A binder for this site on an acetyltransferase from Desulfobacteraceae had to reconcile two kinds of chemistry. Proline, leucine, isoleucine and phenylalanine offered nonpolar surface, but beside them lay arginines, a lysine, a histidine, a serine and exposed backbone, groups that generally need new polar partners when water is displaced. All structures and binding effects described here were computed, and none was measured.

Target sequence: MHSKIQYSQVDASFTDKLTSFFESIHSNGWDKYFHPHPFNKKKAHEICHYNGGDLYFIQTMEKKICGYGMLRGWDEGYKIPSLGIIIHPDYRRKGLGEKFMVFLHERARKKGAKKIKLKVYPQNSRAIHLYRKLNYSFLGKEKGQLLAFVEL

Starting minibinder, 85 residues: QELVNEEEEEMLWKFFIQFFNVVGAFDDYDPDDPDDENQRIYQQFVEFFEKFGNGEFTQKDLKEFEEFMEKYKGKFEEFERKYLR

Predicted structure:
Amino acid sequence: MHSKIQYSQVDASFTDKLTSFFESIHSNGWDKYFHPHPFNKKKAHEICHYNGGDLYFIQTMEKKICGYGMLRGWDEGYKIPSLGIIIHPDYRRKGLGEKFMVFLHERARKKGAKKIKLKVYPQNSRAIHLYRKLNYSFLGKEKGQLLAFVEL
Amino acid sequence: QELVNEEEEEMLWKFFIQFFNVVGAFDDYDPDDPDDENQRIYQQFVEFFEKFGNGEFTQKDLKEFEEFMEKYKGKFEEFERKYLR
């Protein structure tokens, strides 16, 4: 039996679920090496009511959020969006991170992006391995994080 | 005690960044197993990189880093050949 993976652009209907997901990330310390923004109720509400050019997605299996991903920068007029992704630890080793990255790359292409950038803490060996597998190149460091790019 | 000089700093910066582009040598490790030898070695490498990035890297740190690299030279051999040829 294969559980179906679904991707949804977040909206107000996800407010309770996304709040719970963010609070779980923070309370368990999973945001130590991934903190693109605070993981709290206020931010979850803001994201679910967001109405701009940036893209925020959830990945679900059997109606449970297993991943959260974003492409940001278009609101500020940048042509190269910044990618962020986190997979719930209970859903690791199922290829969900790679699948979510592929989904995000396709959505960035549809919006006209030719490149994606991201930042990652060097301690996050799992993410670095994934990004190299997907042909990202590391070119620098900013405030403790490696800066990487990929051509789409 | 004595910090690495400007020339050593430039060389080390390039060396550290290229490691992340060249070496997938730790691909057969388990990132969730804290006892995995490759994961431990990788995290030790990162600890040197973090101290370097904080501007606190001394001549003693450089010697310790060189000893670390020599101790595990088999794990870093591909990177060293590629970068230092």

The binder met the target with two helices and the loop between them. The first helix lay against the target strand from Phe138 to Lys141, setting binder Phe20 among target Pro122, Ile128, Phe138 and Leu146. The loop faced target Arg93 and the helix from Ser125 to Arg132, while the second helix covered target Pro122, Gln123 and Ser125. Each design was made from the baseline, the best sequence so far, and its mutations were kept only if it improved on that baseline.

Changing Gln39 to Glu in the binder's second helix made predicted binding stronger. Both side chains hydrogen-bonded to target Ser125, so the gain may have come from the quality of that bond: a carboxylate is generally a better acceptor for a hydroxyl than a neutral amide is. Glu39 entered the baseline.

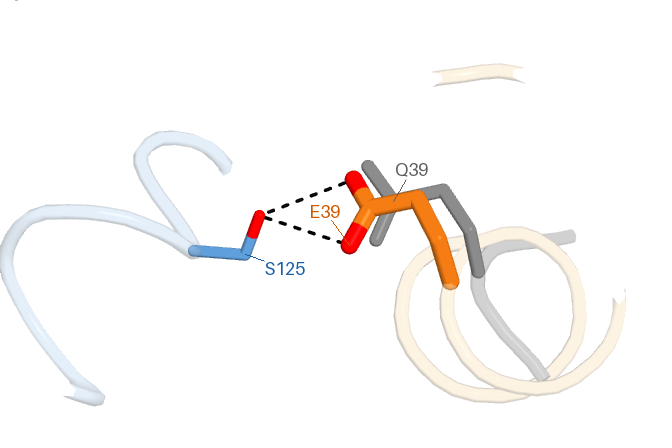
Gln39 to Glu beside target Ser125, with the old side chain in gray, the new one in orange and the target in blue. Throughout, dashed lines are the polar contacts of just the one model drawn; the text goes by what most predictions agree on, which may be fewer bonds.

For Ile17 to Val, in the first helix, the predicted effect was negative. Isoleucine had rested against target Leu139 and Gly140, whereas valine, one carbon smaller, reached only Leu139. Poorer coverage of the strand was the likely cost, and Ile17 stayed.

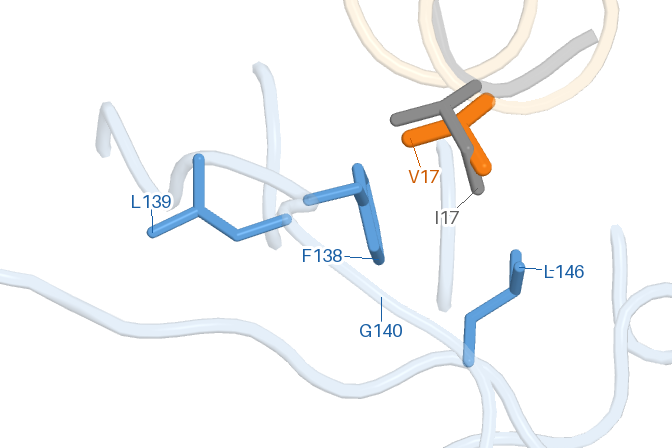
Ile17 to Val, with target Phe138, Leu139, Gly140 and Leu146.

Mutation of Glu50 to His in the second helix was expected to reduce affinity. In the baseline, the glutamate formed a salt bridge with target Lys141. Histidine, mostly uncharged at neutral pH, found no lasting partner, which suggested that the charge pair was useful.

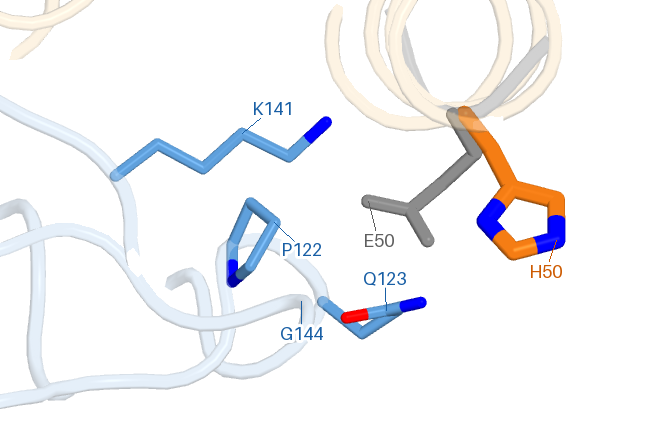
Glu50 to His, with target Pro122, Gln123, Lys141 and Gly144.

In the loop, Asp32 to Gln left computed binding about the same. The salt bridge to target Arg126 disappeared, but glutamine still lay against that arginine and also met target Arg93. The added contact may have offset the lost charge. The baseline kept Asp32.

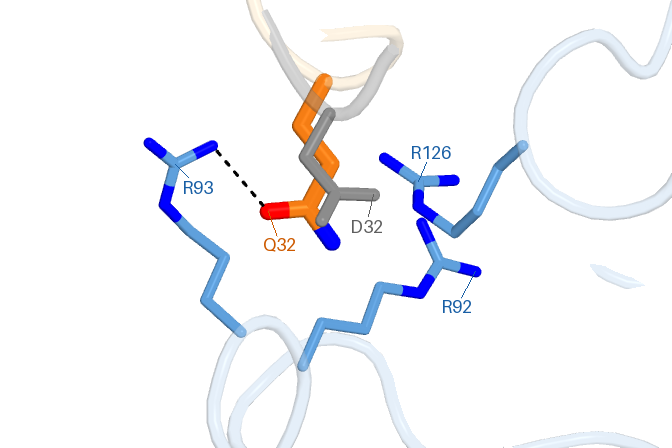
Asp32 to Gln near target Arg92, Arg93 and Arg126.

Replacing Phe49 with Asp in the second helix had little predicted effect. The ring had contacted target Pro122, Lys141 and Leu146, and aspartate exchanged all of this for a salt bridge to Lys141. Lysine offers both a hydrocarbon stem and a charged tip, and the two arrangements appeared to be of similar value. Phe49 was retained.

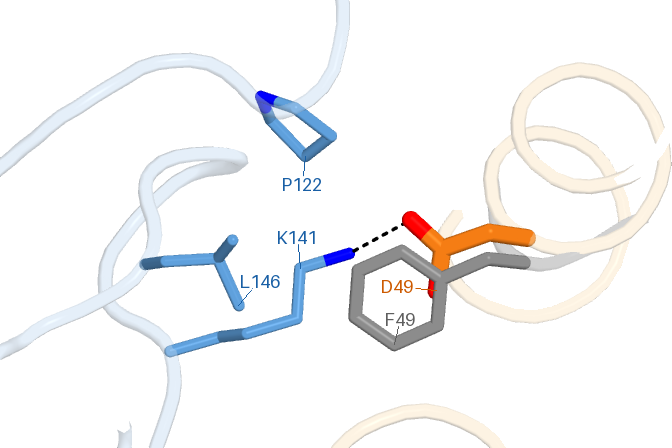
Phe49 to Asp, with target Pro122, Lys141 and Leu146.

The design that changed Glu39 to Leu was expected to be a weaker binder. Leucine's side chain could not hydrogen-bond to target Ser125 and only grazed it, while binder Gln43 lost its bond to the backbone of target Gln123. A new bond from binder Tyr29 to the Ser125 backbone apparently did not compensate.

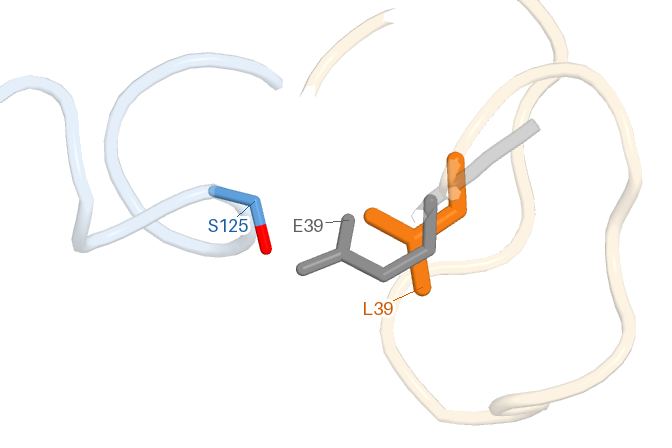
Glu39 to Leu beside target Ser125.

Computed binding went up with Val23 to Gly in the loop. Valine had leaned on target Arg132, and glycine hardly met it, but other binder residues engaged: Asp27 gained a salt bridge to Arg132 and contact with target His129, and the backbone hydrogen bond to Arg132 passed from Asn21 to Phe20. Removing a branched side chain plausibly let the loop and the arginine settle into better polar contacts. Gly23 was carried forward.

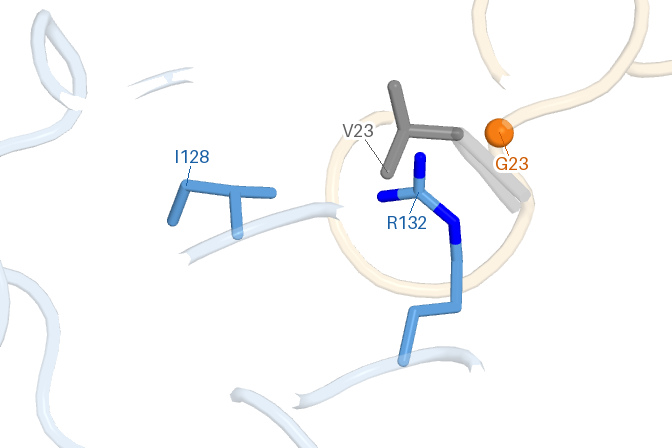
Val23 to Gly, with target Ile128 and Arg132.

Combining Asp30 to Thr in the loop with Glu39 to Asp in the second helix made predicted binding much weaker. Threonine gave up the salt bridge to target Arg93, and binder Asp32 lost one to target Arg92. Asp39 kept its charge but seemed too short to hold the hydrogen bond to target Ser125. Neither mutation was tried alone, so the loss could not be divided between them.

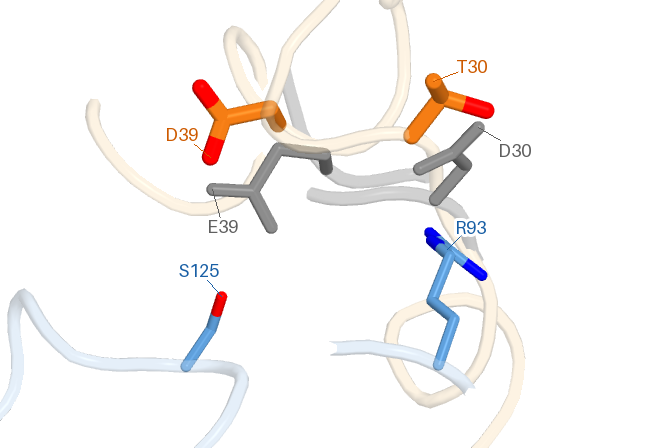
Asp30 to Thr and Glu39 to Asp, with target Arg93 and Ser125.

A design pairing Glu9 to Lys in the first helix with Pro31 to Tyr in the loop was expected to be a stronger binder. Position 9 had no persistent target contact in either form. Proline had touched only target Arg126, whereas tyrosine spread across Ser125, Arg126 and His129 and hydrogen-bonded to the histidine. Binder Phe20 also gained contact with target Ile128. The contacts pointed to the tyrosine, although this design alone could not separate the mutations. Both joined the baseline.

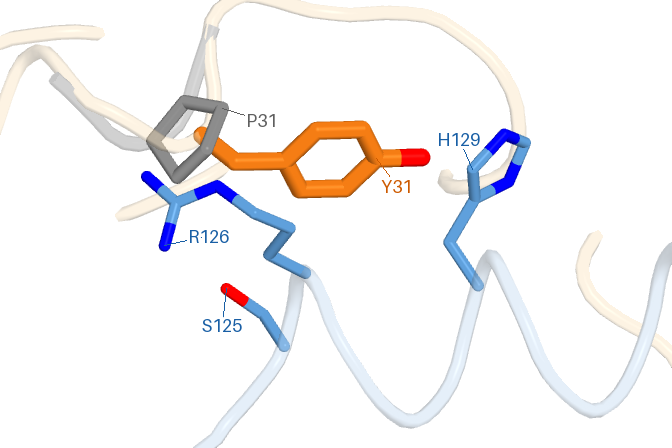
Pro31 to Tyr, with target Ser125, Arg126 and His129.

The predicted effect of two loop mutations together, Ala25 to Gly and Tyr31 to Pro, was negative. Neither residue at position 25 engaged the target. Proline touched target Arg126 and His129 and made a backbone hydrogen bond to Arg126, but lacked tyrosine's bond to His129 and its contact with Ser125. The salt bridge from binder Asp30 to target Arg93 also disappeared. Either mutation could have contributed, and neither was kept.

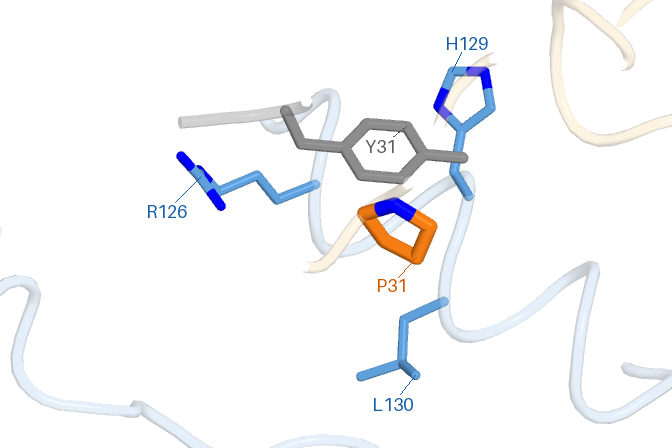
Tyr31 to Pro, with the old binder laid onto the new pose beside target Arg126, His129 and Leu130.

With Phe26 to Gln, also in the loop, computed binding went down sharply. Direct contact explained little, since phenylalanine had only brushed target Arg132 and glutamine only brushed His129. However, the neighboring binder Asp27 lost both its salt bridge to Arg132 and its backbone hydrogen bond to His129. The ring may have supported the loop shape that presented Asp27 to the target.

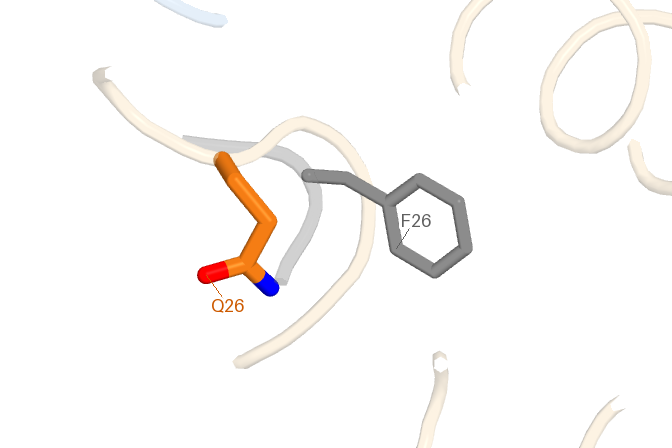
Phe26 to Gln, with no target residue close enough to be drawn.

Mutating Phe49 to Trp was expected to reduce affinity. The larger ring met the same target residues, Pro122, Lys141 and Leu146, and binder Gly53 gained a backbone hydrogen bond to Lys141, but binder Glu50 lost its salt bridge to that lysine. Since aspartate had been tolerated here, the difficulty was probably extra bulk disturbing the arrangement around Lys141.

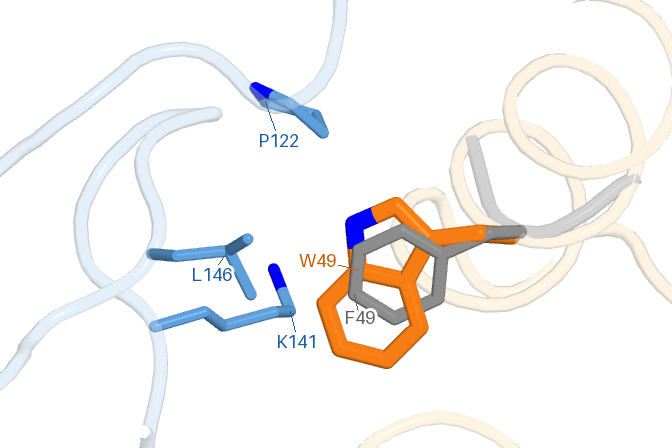
Phe49 to Trp, with target Pro122, Lys141 and Leu146.

Predicted binding was weaker after Gln43 to Lys in the second helix. The glutamine amide had hydrogen-bonded to the backbone of target Gln123, and lysine held no stable contact in its place. Besides losing that bond, the mutation added positive charge near an already basic surface, which may have increased the cost.

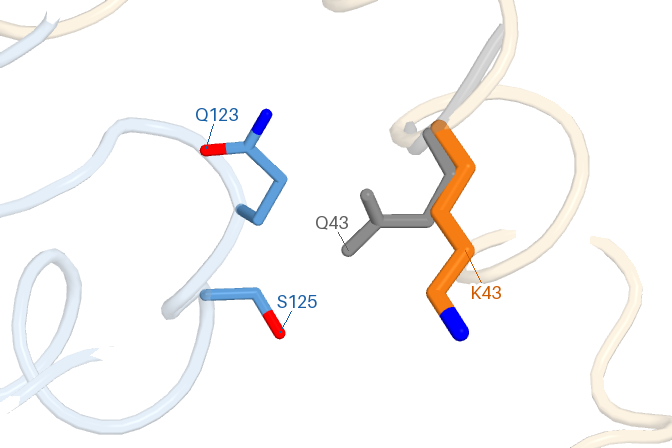
Gln43 to Lys, with target Gln123 and Ser125.

When Tyr31 to Pro was tried alone, computed binding went down. Contact at this position shrank to target Arg126, and the hydrogen bond to target His129 was lost. Because binder Lys9 and Ala25 were unchanged, this design isolated the value of the tyrosine, which probably lay in combining a broad ring with a polar group. Any contribution from Lys9 remained unknown.

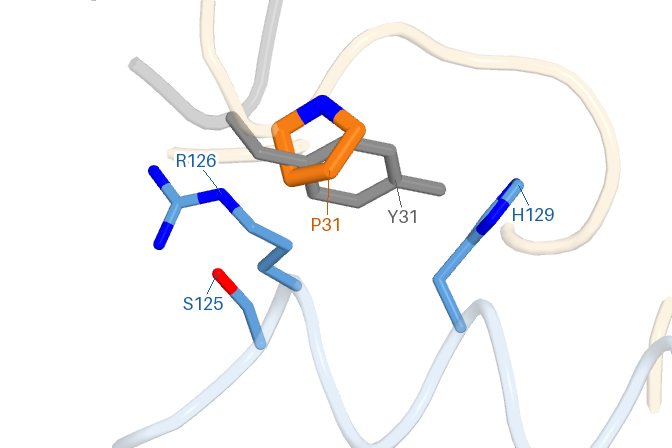
Tyr31 to Pro, with target Ser125, Arg126 and His129.

Trp13 to Thr, in the first helix, was expected to leave affinity essentially unchanged. The indole had covered target Gly140 and Lys141, while threonine maintained contact with neither. No new interaction explained the tolerance, so this large side chain may have contributed less than its size suggested. Trp13 stayed in the baseline.

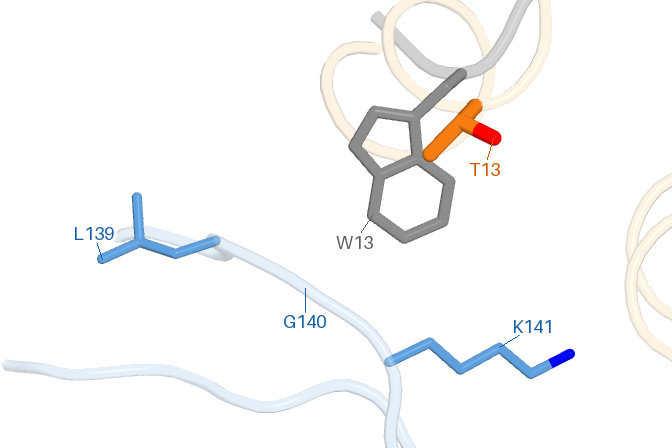
Trp13 to Thr, with target Leu139, Gly140 and Lys141.

The design carrying Tyr42 to Met in the second helix was expected to be a far weaker binder. Tyrosine had hydrogen-bonded to the backbone of target Pro122 while resting against Ser125, and methionine merely skimmed both. A backbone carbonyl needs a well-placed donor, which a hydroxyl on a rigid ring can supply and a flexible thioether cannot. This was a likely source of the loss.

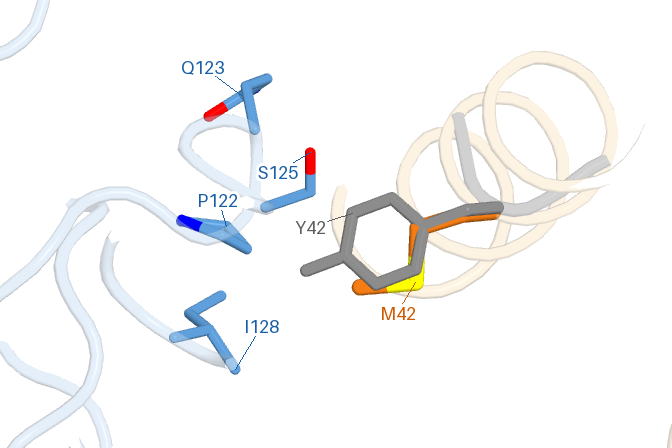
Tyr42 to Met, with target Pro122, Gln123, Ser125 and Ile128.

For Glu39 to Lys, the predicted effect was strongly negative. The hydrogen bond from this position to target Ser125 vanished, and the loop's contacts shifted: binder Tyr29 engaged Ser125, but Asp27 and Tyr31 both lost their hydrogen bonds to target His129. Together with the glutamine, leucine and aspartate variants, this suggested that position 39 needed an acceptor of sufficient reach, preferably a charged one.

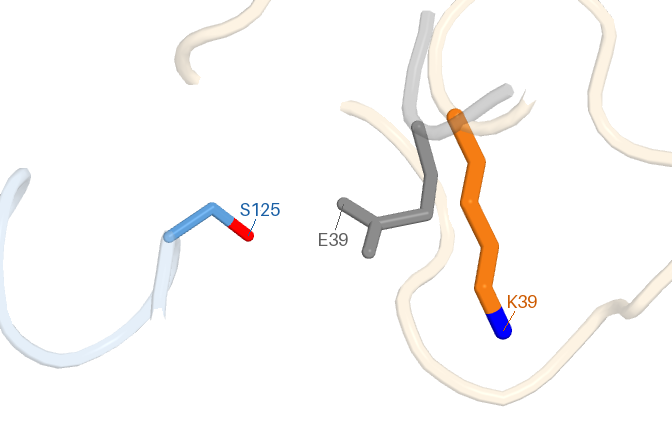
Glu39 to Lys beside target Ser125.

Returning Gly23 to Val was expected to reduce affinity greatly. Valine made only glancing contact with target His129, binder Asp27 lost its backbone hydrogen bond to that histidine, and the backbone bond to target Arg132 moved from binder Phe20 back to Asn21. This reversal supported the inference that the loop needed the room or backbone freedom of glycine.

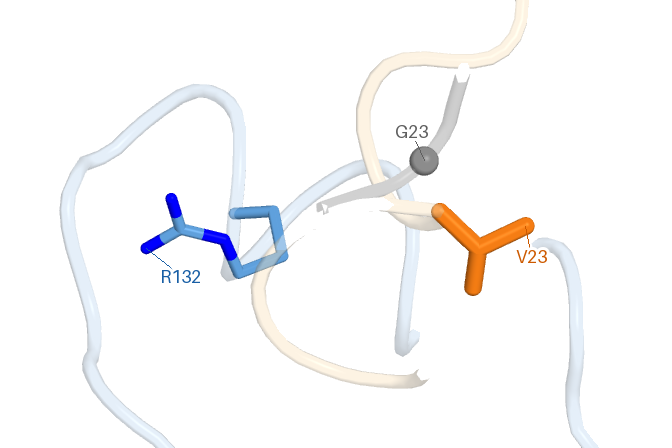
Gly23 to Val beside target Arg132.

Computed binding held about level with Phe15 to Tyr in the first helix, and the mutation was not kept. Neither ring had a lasting target contact. Binder Phe20 lost its contact with target Ile128, as it had in several designs with weaker predicted binding, so that contact alone was unlikely to explain their losses.

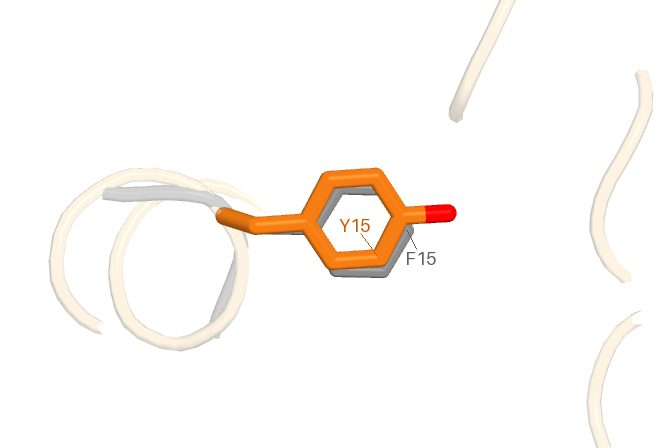
Phe15 to Tyr, with no target residue near enough to be shown.

The best design overall carried Glu9 to Lys, Val23 to Gly, Pro31 to Tyr and Gln39 to Glu. It was expected to be a much stronger binder than the starting sequence, and its interface was predicted with confidence.

Final sequence: QELVNEEEKEMLWKFFIQFFNVGGAFDDYDYDDPDDENERIYQQFVEFFEKFGNGEFTQKDLKEFEEFMEKYKGKFEEFERKYLR

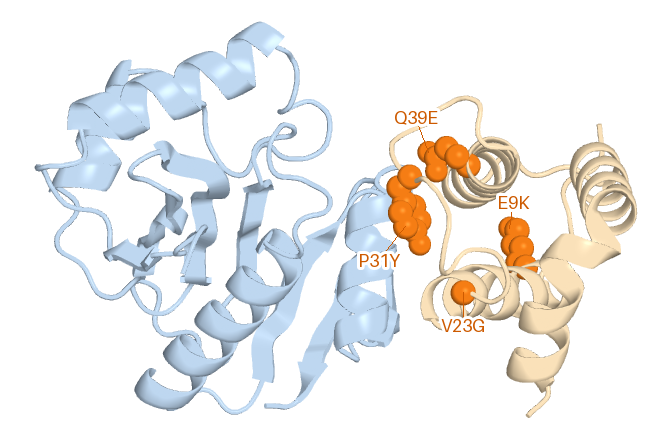
The whole final complex, with the target in pale blue, the binder in pale orange and the side chains that differ from the start as orange spheres.

The predictions favored a binder with well-placed polar groups along the target segment from Pro122 to Arg132: glutamate at position 39 for Ser125, tyrosine at 42 and glutamine at 43 for exposed backbone, and tyrosine at 31 for the helix surface and His129. Binder acids at 27, 30, 32 and 50 met the target's arginines and lysine, although the charge at 32 was dispensable. Gly23 and Phe26 seemed to serve indirectly, by shaping the binder's loop. On the strand side, Ile17 was preferred to valine, while binder Phe20, Asn21 and Val46 made contacts that were never tested by mutation. Position 13 tolerated threonine, and position 49 tolerated aspartate. The predictions disfavored lysine at 39 or 43, leucine at 39, methionine at 42, proline at 31, glutamine at 26, loss of the acid at 50, and added bulk at 23 or 49.